Q: The target is a bacterial DUF4440 domain-containing protein: MHSDTVKQQLIQLEQLLVQPATRLSAELLNRYLADDFYEIGASGRCFGKADVLERQPTEAPPVITQQDFECRVLADGLAQLTYRATIQRADDNSPSYSVRSSLYRFDGEKWQMVFHQGTACNPF

The starting nanobody, numbered sequentially like the target, is: EVQLVESGGGLVQPGRSLTLSCAASGFISRYKPVGWYRQAPGKQRELVAAIPFSDIVYADSVKGRFTISRDNAKNSIYLQMNSLRPEDTALYYCAAMRLFRVKTYWGQGTQVTVSS

This is the structural model for those sequences.
């Protein structure tokens, strides 16, 4: 198994999924989010695929920088991508820093994100 | 910083065809996800067609009628629109995404009006 190839594919997918244009596109979200996708926010609230698809786009989307990607193949067709993120929101003068974890599952044709969680961390 | 300029819009009768073009000021090959979006009056901007990586994704409403393509040598993105319907009336925007900076670039749009 070529873990570096899987890592490159998942990095591209992670980067696509944070794009403002992707967030406007139910078709792209449907293709690359698993039907059982969910996300855990910092408050402990869970958000499912339907919540992502129904989200209204913000007028001023945040600027997101992602770095230090690592990939672990956990099982055949199951991988974890971790990285560090900086998020600069338009209505906030201070960027937020977090460590992110995403789980991806291969469905026989493509990888889809099954799970995402961010954890706030010190600046890096 | 890429600039995108759409062209090819106009007023057409239902059932006719149009080709939209999007010319880029920089090397479009650096922008892996590219797409066409549209916005009708009073509605949110929605996907029409995208080339996110090596595959192509279409909105269900245009599947079989519209074809997206890119030509890196001509620095352009195209949308062939066949069998046009009044509900295709919208302002059409070209989009290009730079994955390493998480940034979407938009054109100013070209109007397509389909009416008798």
């Amino acid at each position: 198994m070529h873990s570096d190839t899987v890592k490159q594919q998942l990095i591209q997918l992670e980067q696509l999924l944070v794009q403002p244009a992707t967030r406007l596109s139910a078709e792209l979200l449907n293709r690359y989010l698993a039907d059982d996708f969910y996300e855990i926010g910092a408050s402990g609230r869970c958000f499912g695929k339907a919540d992502v698809l129904e989200r209204q786009p913000t007028e001023a989307p945040p600027v997101i920088t992602q770095q230090d990607f690592e990939c672990r193949v956990l099982a055949d067709g199951l991988a974890q991508l971790t990285y560090r993120a900086t998020i600069q929101r338009a209505d906030d003068n201070s960027p937020s820093y977090s460590v992110r974890s995403s789980l991806y599952r291969f469905d026989g044709e493509k990888w889809q994100m099954v799970f995402h969680q961010g954890t706030a961390c010190n600046p890096f | 910083e890429v600039q995108l300029v759409e062209s090819g819009g106009g007023l057409v009768q239902p059932g006719r065809s149009l080709t939209l073009s999007c010319a880029a000021s920089g090397f479009i090959s650096r922008y892996k996800p590219v797409g066409w979006y549209r916005q009708a009056p009073g509605k949110q901007r929605e996907l029409v067609a995208a080339i996110p990586f090596s595959d192509i994704v279409y909105a269900d409403s245009v599947k079989g009628r519209f074809t997206i393509s890119r030509d890196n040598a001509k620095n352009s993105i195209y949308l062939q629109m066949n069998s046009l319907r009044p509900e295709d009336t919208a302002l059409y925007y070209c989009a290009a995404m730079r994955l390493f900076r998480v940034k979407t670039y938009w054109g100013q749009g070209t109007q397509v009006t389909v009416s008798s």

A: Every structure and effect discussed here is a prediction, and none rests on binding measurements.

Q: What does Phe100Pro do in the nanobody's CDR3?

A: It is predicted to leave binding about the same, so the starting design remains the reference, the best design so far and the one being edited. Both side chains only graze target Gln15, which may explain the tolerance. Nearby, the binder gains contacts with target Gln19 and Ala21 but gives up others with Gln12, Leu13 and Tyr32.

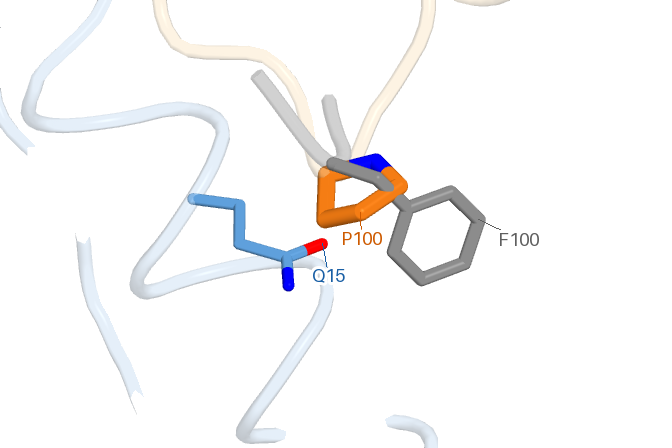
Phe100Pro beside target Gln15, with the old side chain gray, the new one orange and the target blue. Throughout, dashed lines are the polar contacts of just the one model drawn; a bond that most other predictions lack is treated as absent in the text.

Q: What about Asp55Asn, in CDR2?

A: This edit is predicted to weaken binding greatly. Binder Asp55 forms a salt bridge with target Arg31 and a hydrogen bond with target Tyr32, whereas the mutant cannot be placed reliably on the target. Asparagine is similar in shape but neutral, which suggests that the negative charge matters.

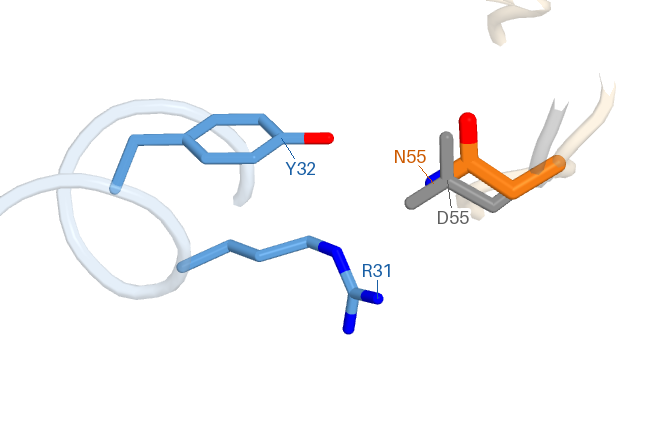
Asp55Asn overlaid on the reference pose, with target Arg31 and Tyr32.

Q: How does Pro52Trp + Phe53Val + Met97Arg fare?

A: It is expected to reduce affinity sharply. In the reference, Pro52 rests against target Leu28 and Tyr32, Phe53 against target Gln12, Leu13, Leu16 and Tyr32, and Met97 against target Gln19 and Ala21. Added bulk, a lost ring or a new charge could each disturb this largely nonpolar fit, but the mutant has no dependable structure to inspect.

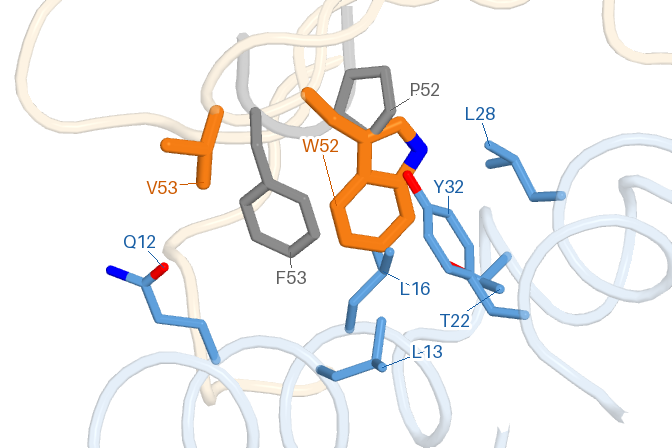
Pro52Trp + Phe53Val on the reference pose, near target Gln12, Leu13, Leu16, Leu28 and Tyr32.

Q: And Phe53Leu + Met97Leu + Lys103Asn?

A: Together they are predicted to impair binding severely. The leucines keep binder positions 53 and 97 hydrophobic but change their shapes, while Lys103 has only a glancing contact with target Gln19 to lose. The mutant's placement is uncertain, so no single edit can be blamed.

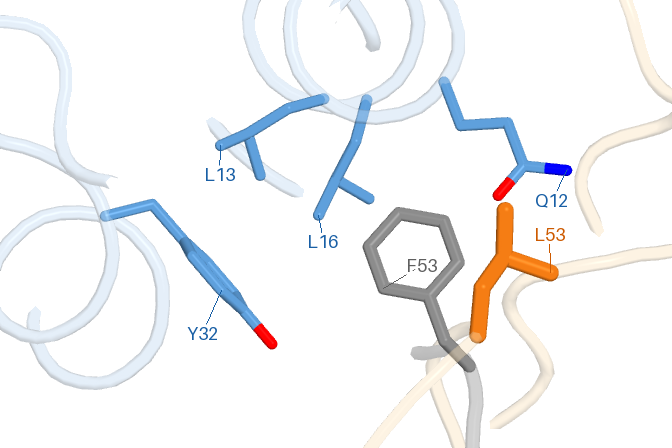
Phe53Leu superimposed on the reference, with target Gln12, Leu13, Leu16 and Tyr32.

Q: What happens with Pro33Val, in CDR1?

A: It is predicted to strengthen binding, and this mutant becomes the reference. Valine sits against target Leu16, as proline does. Binder Met97 now reaches that leucine too, and the backbone of binder Arg98 hydrogen-bonds to target Gln19, although Phe53 loses target Tyr32 and Leu99 loses target Leu16. Valine may let the neighbouring loops settle more favorably.

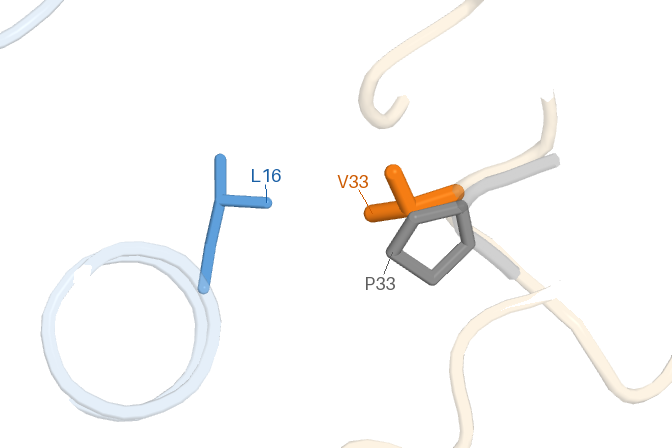
Pro33Val next to target Leu16.

Q: What does Arg98Asp do in CDR3?

A: The charge reversal is expected to enhance affinity, and it joins Val33 in the reference. Either residue bonds to target Gln19 through its backbone, so the benefit is probably indirect, perhaps through loop shape. Binder Leu99 trades target Gln12 and a backbone bond to Gln15 for target Leu16 and Gln19, while binder Val102 picks up target Ile64.

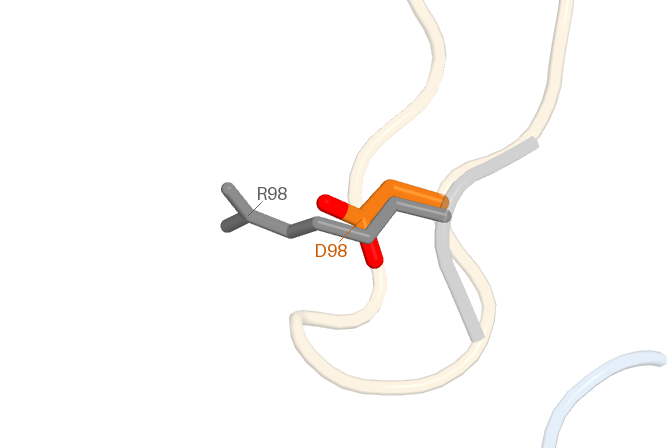
Arg98Asp, with no target residue near enough to be drawn.

Q: How does Thr104Val compare?

A: Predicted affinity hardly moves, and the reference keeps threonine. Valine preserves the contact with target Ala21 but lacks the hydroxyl for a hydrogen bond to target Gln19. That bond appears dispensable when a similarly shaped side chain fills the space.

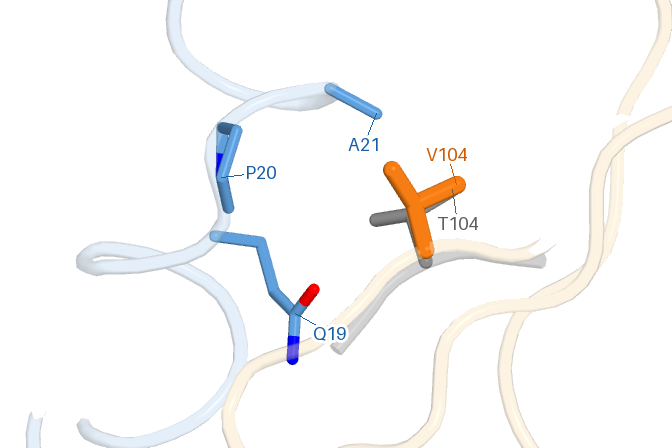
Thr104Val with target Gln19, Pro20 and Ala21.

Q: What comes of Val33Leu + Ala59Tyr + Thr104Asn?

A: This combination is predicted to weaken binding substantially. Binder Leu33 still meets target Leu16, Tyr59 leans on target Glu27, and Asn104 hydrogen-bonds to target Gln19 and the Ala21 backbone. However, binder Tyr37 loses its bond to target Ser25, and Asp98 its backbone bond to target Gln19. The larger side chains may shift the fit, making local contacts at a cost elsewhere.

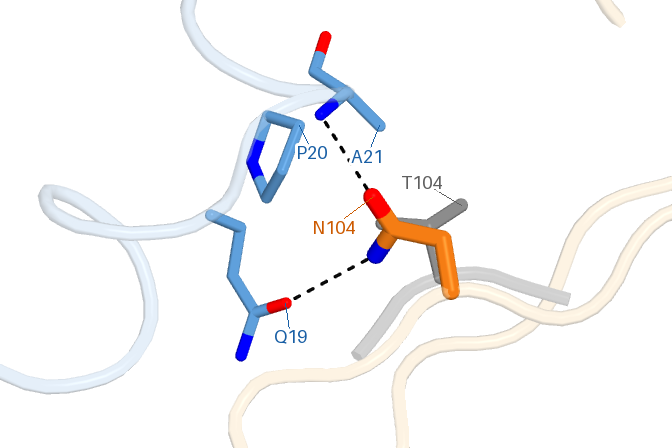
Thr104Asn beside target Gln19, Pro20 and Ala21.

Q: And Met97His on its own?

A: Histidine is expected to reduce affinity greatly. Binder Met97 lies against target Leu16, Gln19 and Ala21, while histidine merely brushes the latter two. The bond from binder Tyr37 to the target's Ala21 backbone also disappears. A polar ring seems poorly suited to the patch that methionine covers.

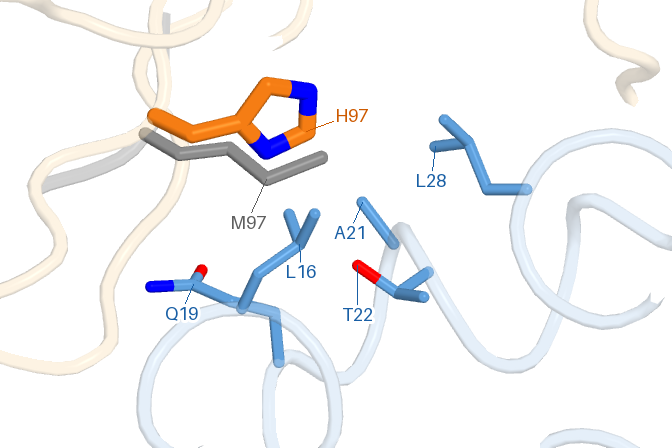
Met97His among target Leu16, Gln19, Ala21, Thr22 and Leu28.

Q: Where does Pro52Leu + Asp55Gly + Phe100Tyr land?

A: Far below the reference, as it is predicted to impair binding heavily. Binder Leu52 retains target Leu28 and Tyr32, and Tyr100 stays at the fringe by target Gln15. Gly55 makes no lasting contact, though binder Ser54 takes over the hydrogen bond to target Tyr32. The missing salt bridge is a plausible cause, given Asp55Asn, but it is not isolated here.

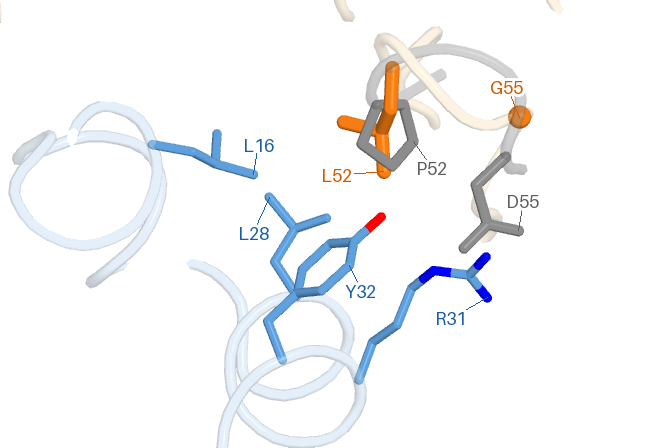
Pro52Leu + Asp55Gly with target Leu16, Leu28, Arg31 and Tyr32.

Q: What is the effect of Asp55Ile + Leu99Gln + Arg101Glu?

A: These edits are predicted to weaken binding by a wide margin. Binder Ile55 touches target Arg31 without pairing with its charge. Gln99 bonds through its backbone to target Gln15 but gives up leucine's packing against target Gln15, Leu16 and Gln19. Binder position 101 only skims target Ile64 either way. Lost charge pairing and lost packing could both contribute.

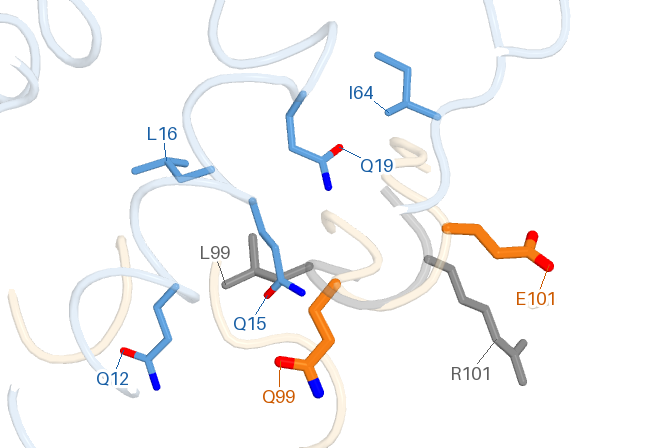
Leu99Gln + Arg101Glu near target Gln12, Gln15, Leu16, Gln19 and Ile64.

Q: How about Tyr58Arg + Asp98Asn + Leu99Tyr?

A: The set is expected to reduce affinity steeply, and it yields no trustworthy bound arrangement. In the reference, Tyr58 scarcely reaches target Glu27, Asp98 bonds through its backbone, and Leu99 nestles against target Gln15, Leu16 and Gln19. Tyrosine might crowd that spot, but two charges also change, so the cause stays open.

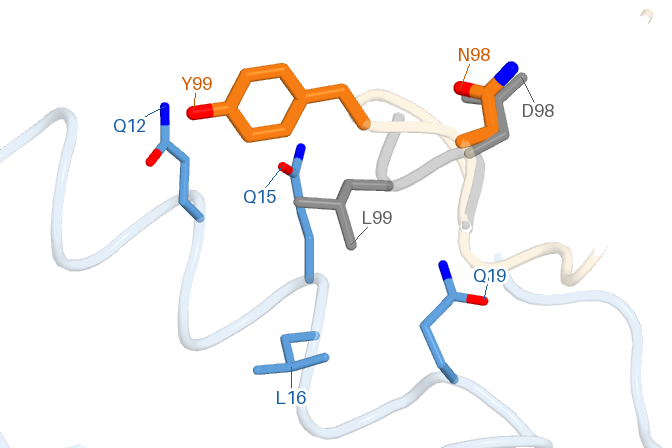
Asp98Asn + Leu99Tyr on the reference pose, with target Gln12, Gln15, Leu16 and Gln19.

Q: What does Val57Lys do in CDR2?

A: Lysine is predicted to impair binding severely. Binder Val57 fits against target Glu27, Leu28 and Arg31, and the mutant has no reliable pose for comparison. A long, positive side chain may be unwelcome beside the target's leucine and arginine, despite the nearby glutamate.

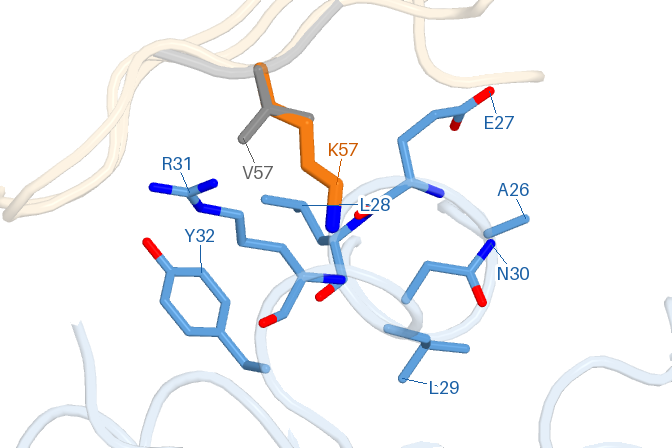
Val57Lys overlaid on the reference, along target Ala26 through Tyr32.

Q: And Asp55Leu?

A: It is predicted to weaken binding greatly. Leucine lies against target Arg31 but can form neither the salt bridge nor the hydrogen bond to target Tyr32. Binder Tyr37 also loses its bond to target Ser25, and Val57 its contact with target Leu28. Nonpolar contact apparently cannot replace the charge pair.

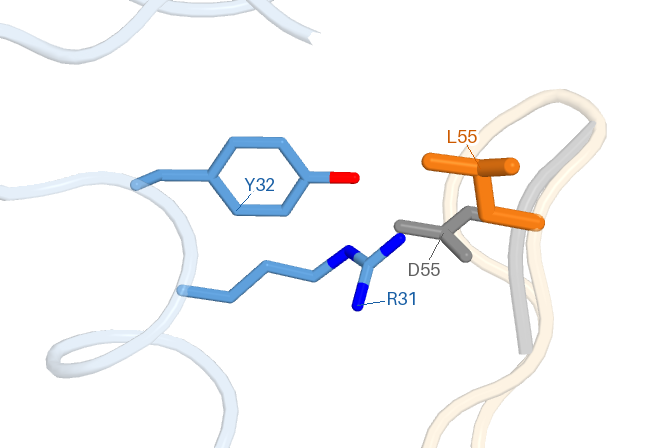
Asp55Leu facing target Arg31 and Tyr32.

Q: How does Phe53Tyr fare?

A: This edit is expected to reduce affinity. The binder's tyrosine keeps contact with target Gln12 and hydrogen-bonds to its backbone, but leaves target Leu13 and Leu16. Binder Leu99 also loses target Leu16. The new bond seems not to repay the lost hydrophobic packing.

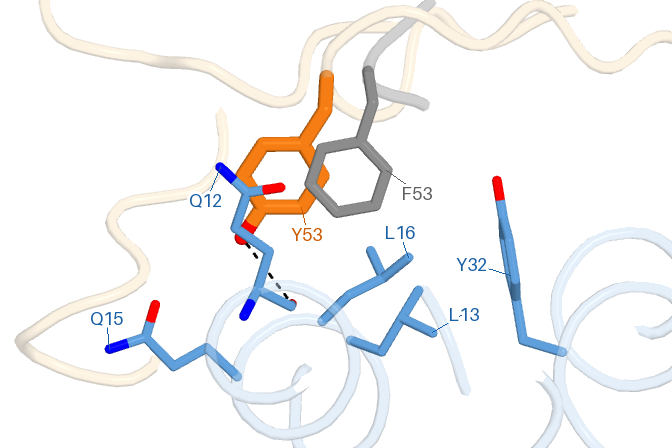
Phe53Tyr with target Gln12, Leu13, Gln15, Leu16 and Tyr32.

Q: What about Asp55Phe?

A: Phenylalanine is predicted to impair binding, though less drastically than leucine or asparagine. It replaces aspartate's polar bonds with packing against target Arg31, and the binder loses contacts with target Ser25, Leu28 and Ile64. An aromatic ring can interact favorably with arginine, which might partly offset the missing charge.

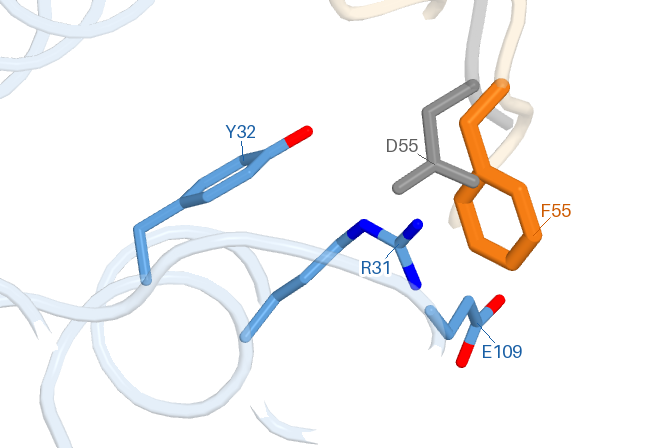
Asp55Phe near target Arg31, Tyr32 and Glu109.

Q: What happens with Met97Phe + Phe100Pro + Lys103Ile?

A: This mutant is predicted to improve binding, and all three edits pass into the reference. Binder Phe97 covers target Leu16, Gln19 and Ala21 as methionine does, perhaps more snugly, and Ile103 gains a backbone hydrogen bond to target Gln19. Binder Phe53 regains target Tyr32, Leu99 swaps target Gln19 for Gln12, and Val102 loses target Ile64. Binder Pro100 remains peripheral and makes little difference alone in the starting design, so the other edits are likelier contributors, though neither is isolated.

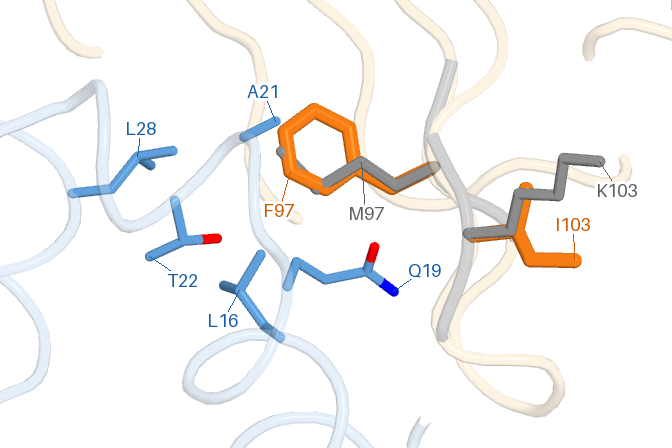
Met97Phe + Lys103Ile with target Leu16, Gln19, Ala21, Thr22 and Leu28.

Q: And Pro52Met + Val102His + Ile103Lys?

A: They are expected to reduce affinity sharply. Binder Met52 keeps target Leu28 and Tyr32, and Lys103 keeps the backbone bond to target Gln19. His102 leaves target Val18 and Gln19 for Gln15, Ile64 and Gln66, forming new hydrogen bonds. Meanwhile binder Asp55 loses its packing against target Arg31, and Asp98 its backbone bond to target Gln19. These losses may outweigh the gains, but each edit's share is unknown.

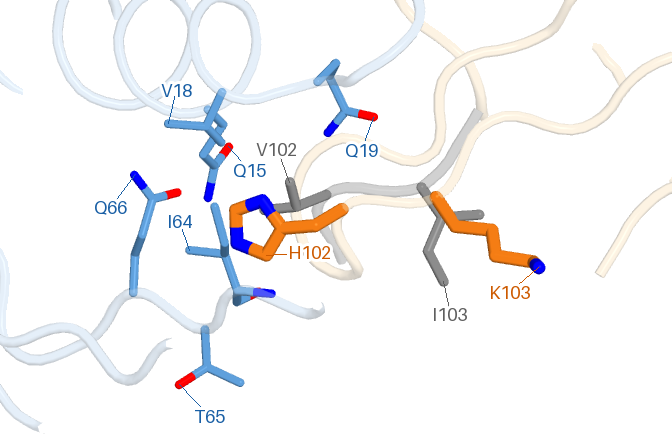
Val102His + Ile103Lys near target Gln15, Val18, Gln19, Ile64 and Gln66.

Q: Which design ranks highest overall?

A: The one carrying Pro33Val + Met97Phe + Arg98Asp + Phe100Pro + Lys103Ile, a combination predicted to strengthen binding greatly over the start.

Its sequence is: EVQLVESGGGLVQPGRSLTLSCAASGFISRYKVVGWYRQAPGKQRELVAAIPFSDIVYADSVKGRFTISRDNAKNSIYLQMNSLRPEDTALYYCAAFDLPRVITYWGQGTQVTVSS

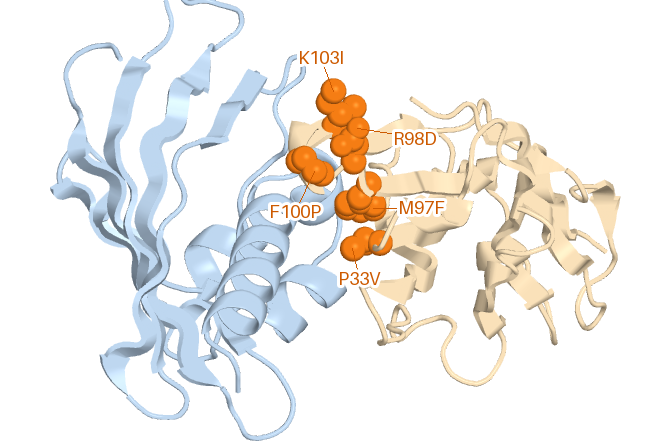
The whole final complex, with the target pale blue, the binder pale orange and side chains that differ from the start as orange spheres.

Q: What does this target want from a binder?

A: The predictions favor hydrophobic cover for its helices, with a charge pair alongside. Binder Val33, Phe53, Phe97 and Leu99 surround target Leu16, binder Pro52 meets target Leu28 and Tyr32, and binder Asp55 pairs with target Arg31. Aspartate outranks every replacement tried there.

In CDR3, the favored Asp98 and Ile103 hold target Gln19 through their backbones, while Val102 covers target Val18. The framework also takes part, with Tyr37 and Trp106 at target Ala21 and Leu47 at target Ser25 and Glu27, though no edit tests these. Binder position 100 tolerates proline, and 104 tolerates valine.

The predictions argue against removing the binder's charge at 55, placing lysine at 57, or using a more polar ring at 53 or 97. They also caution against gaining hydrogen bonds at the expense of the existing fit.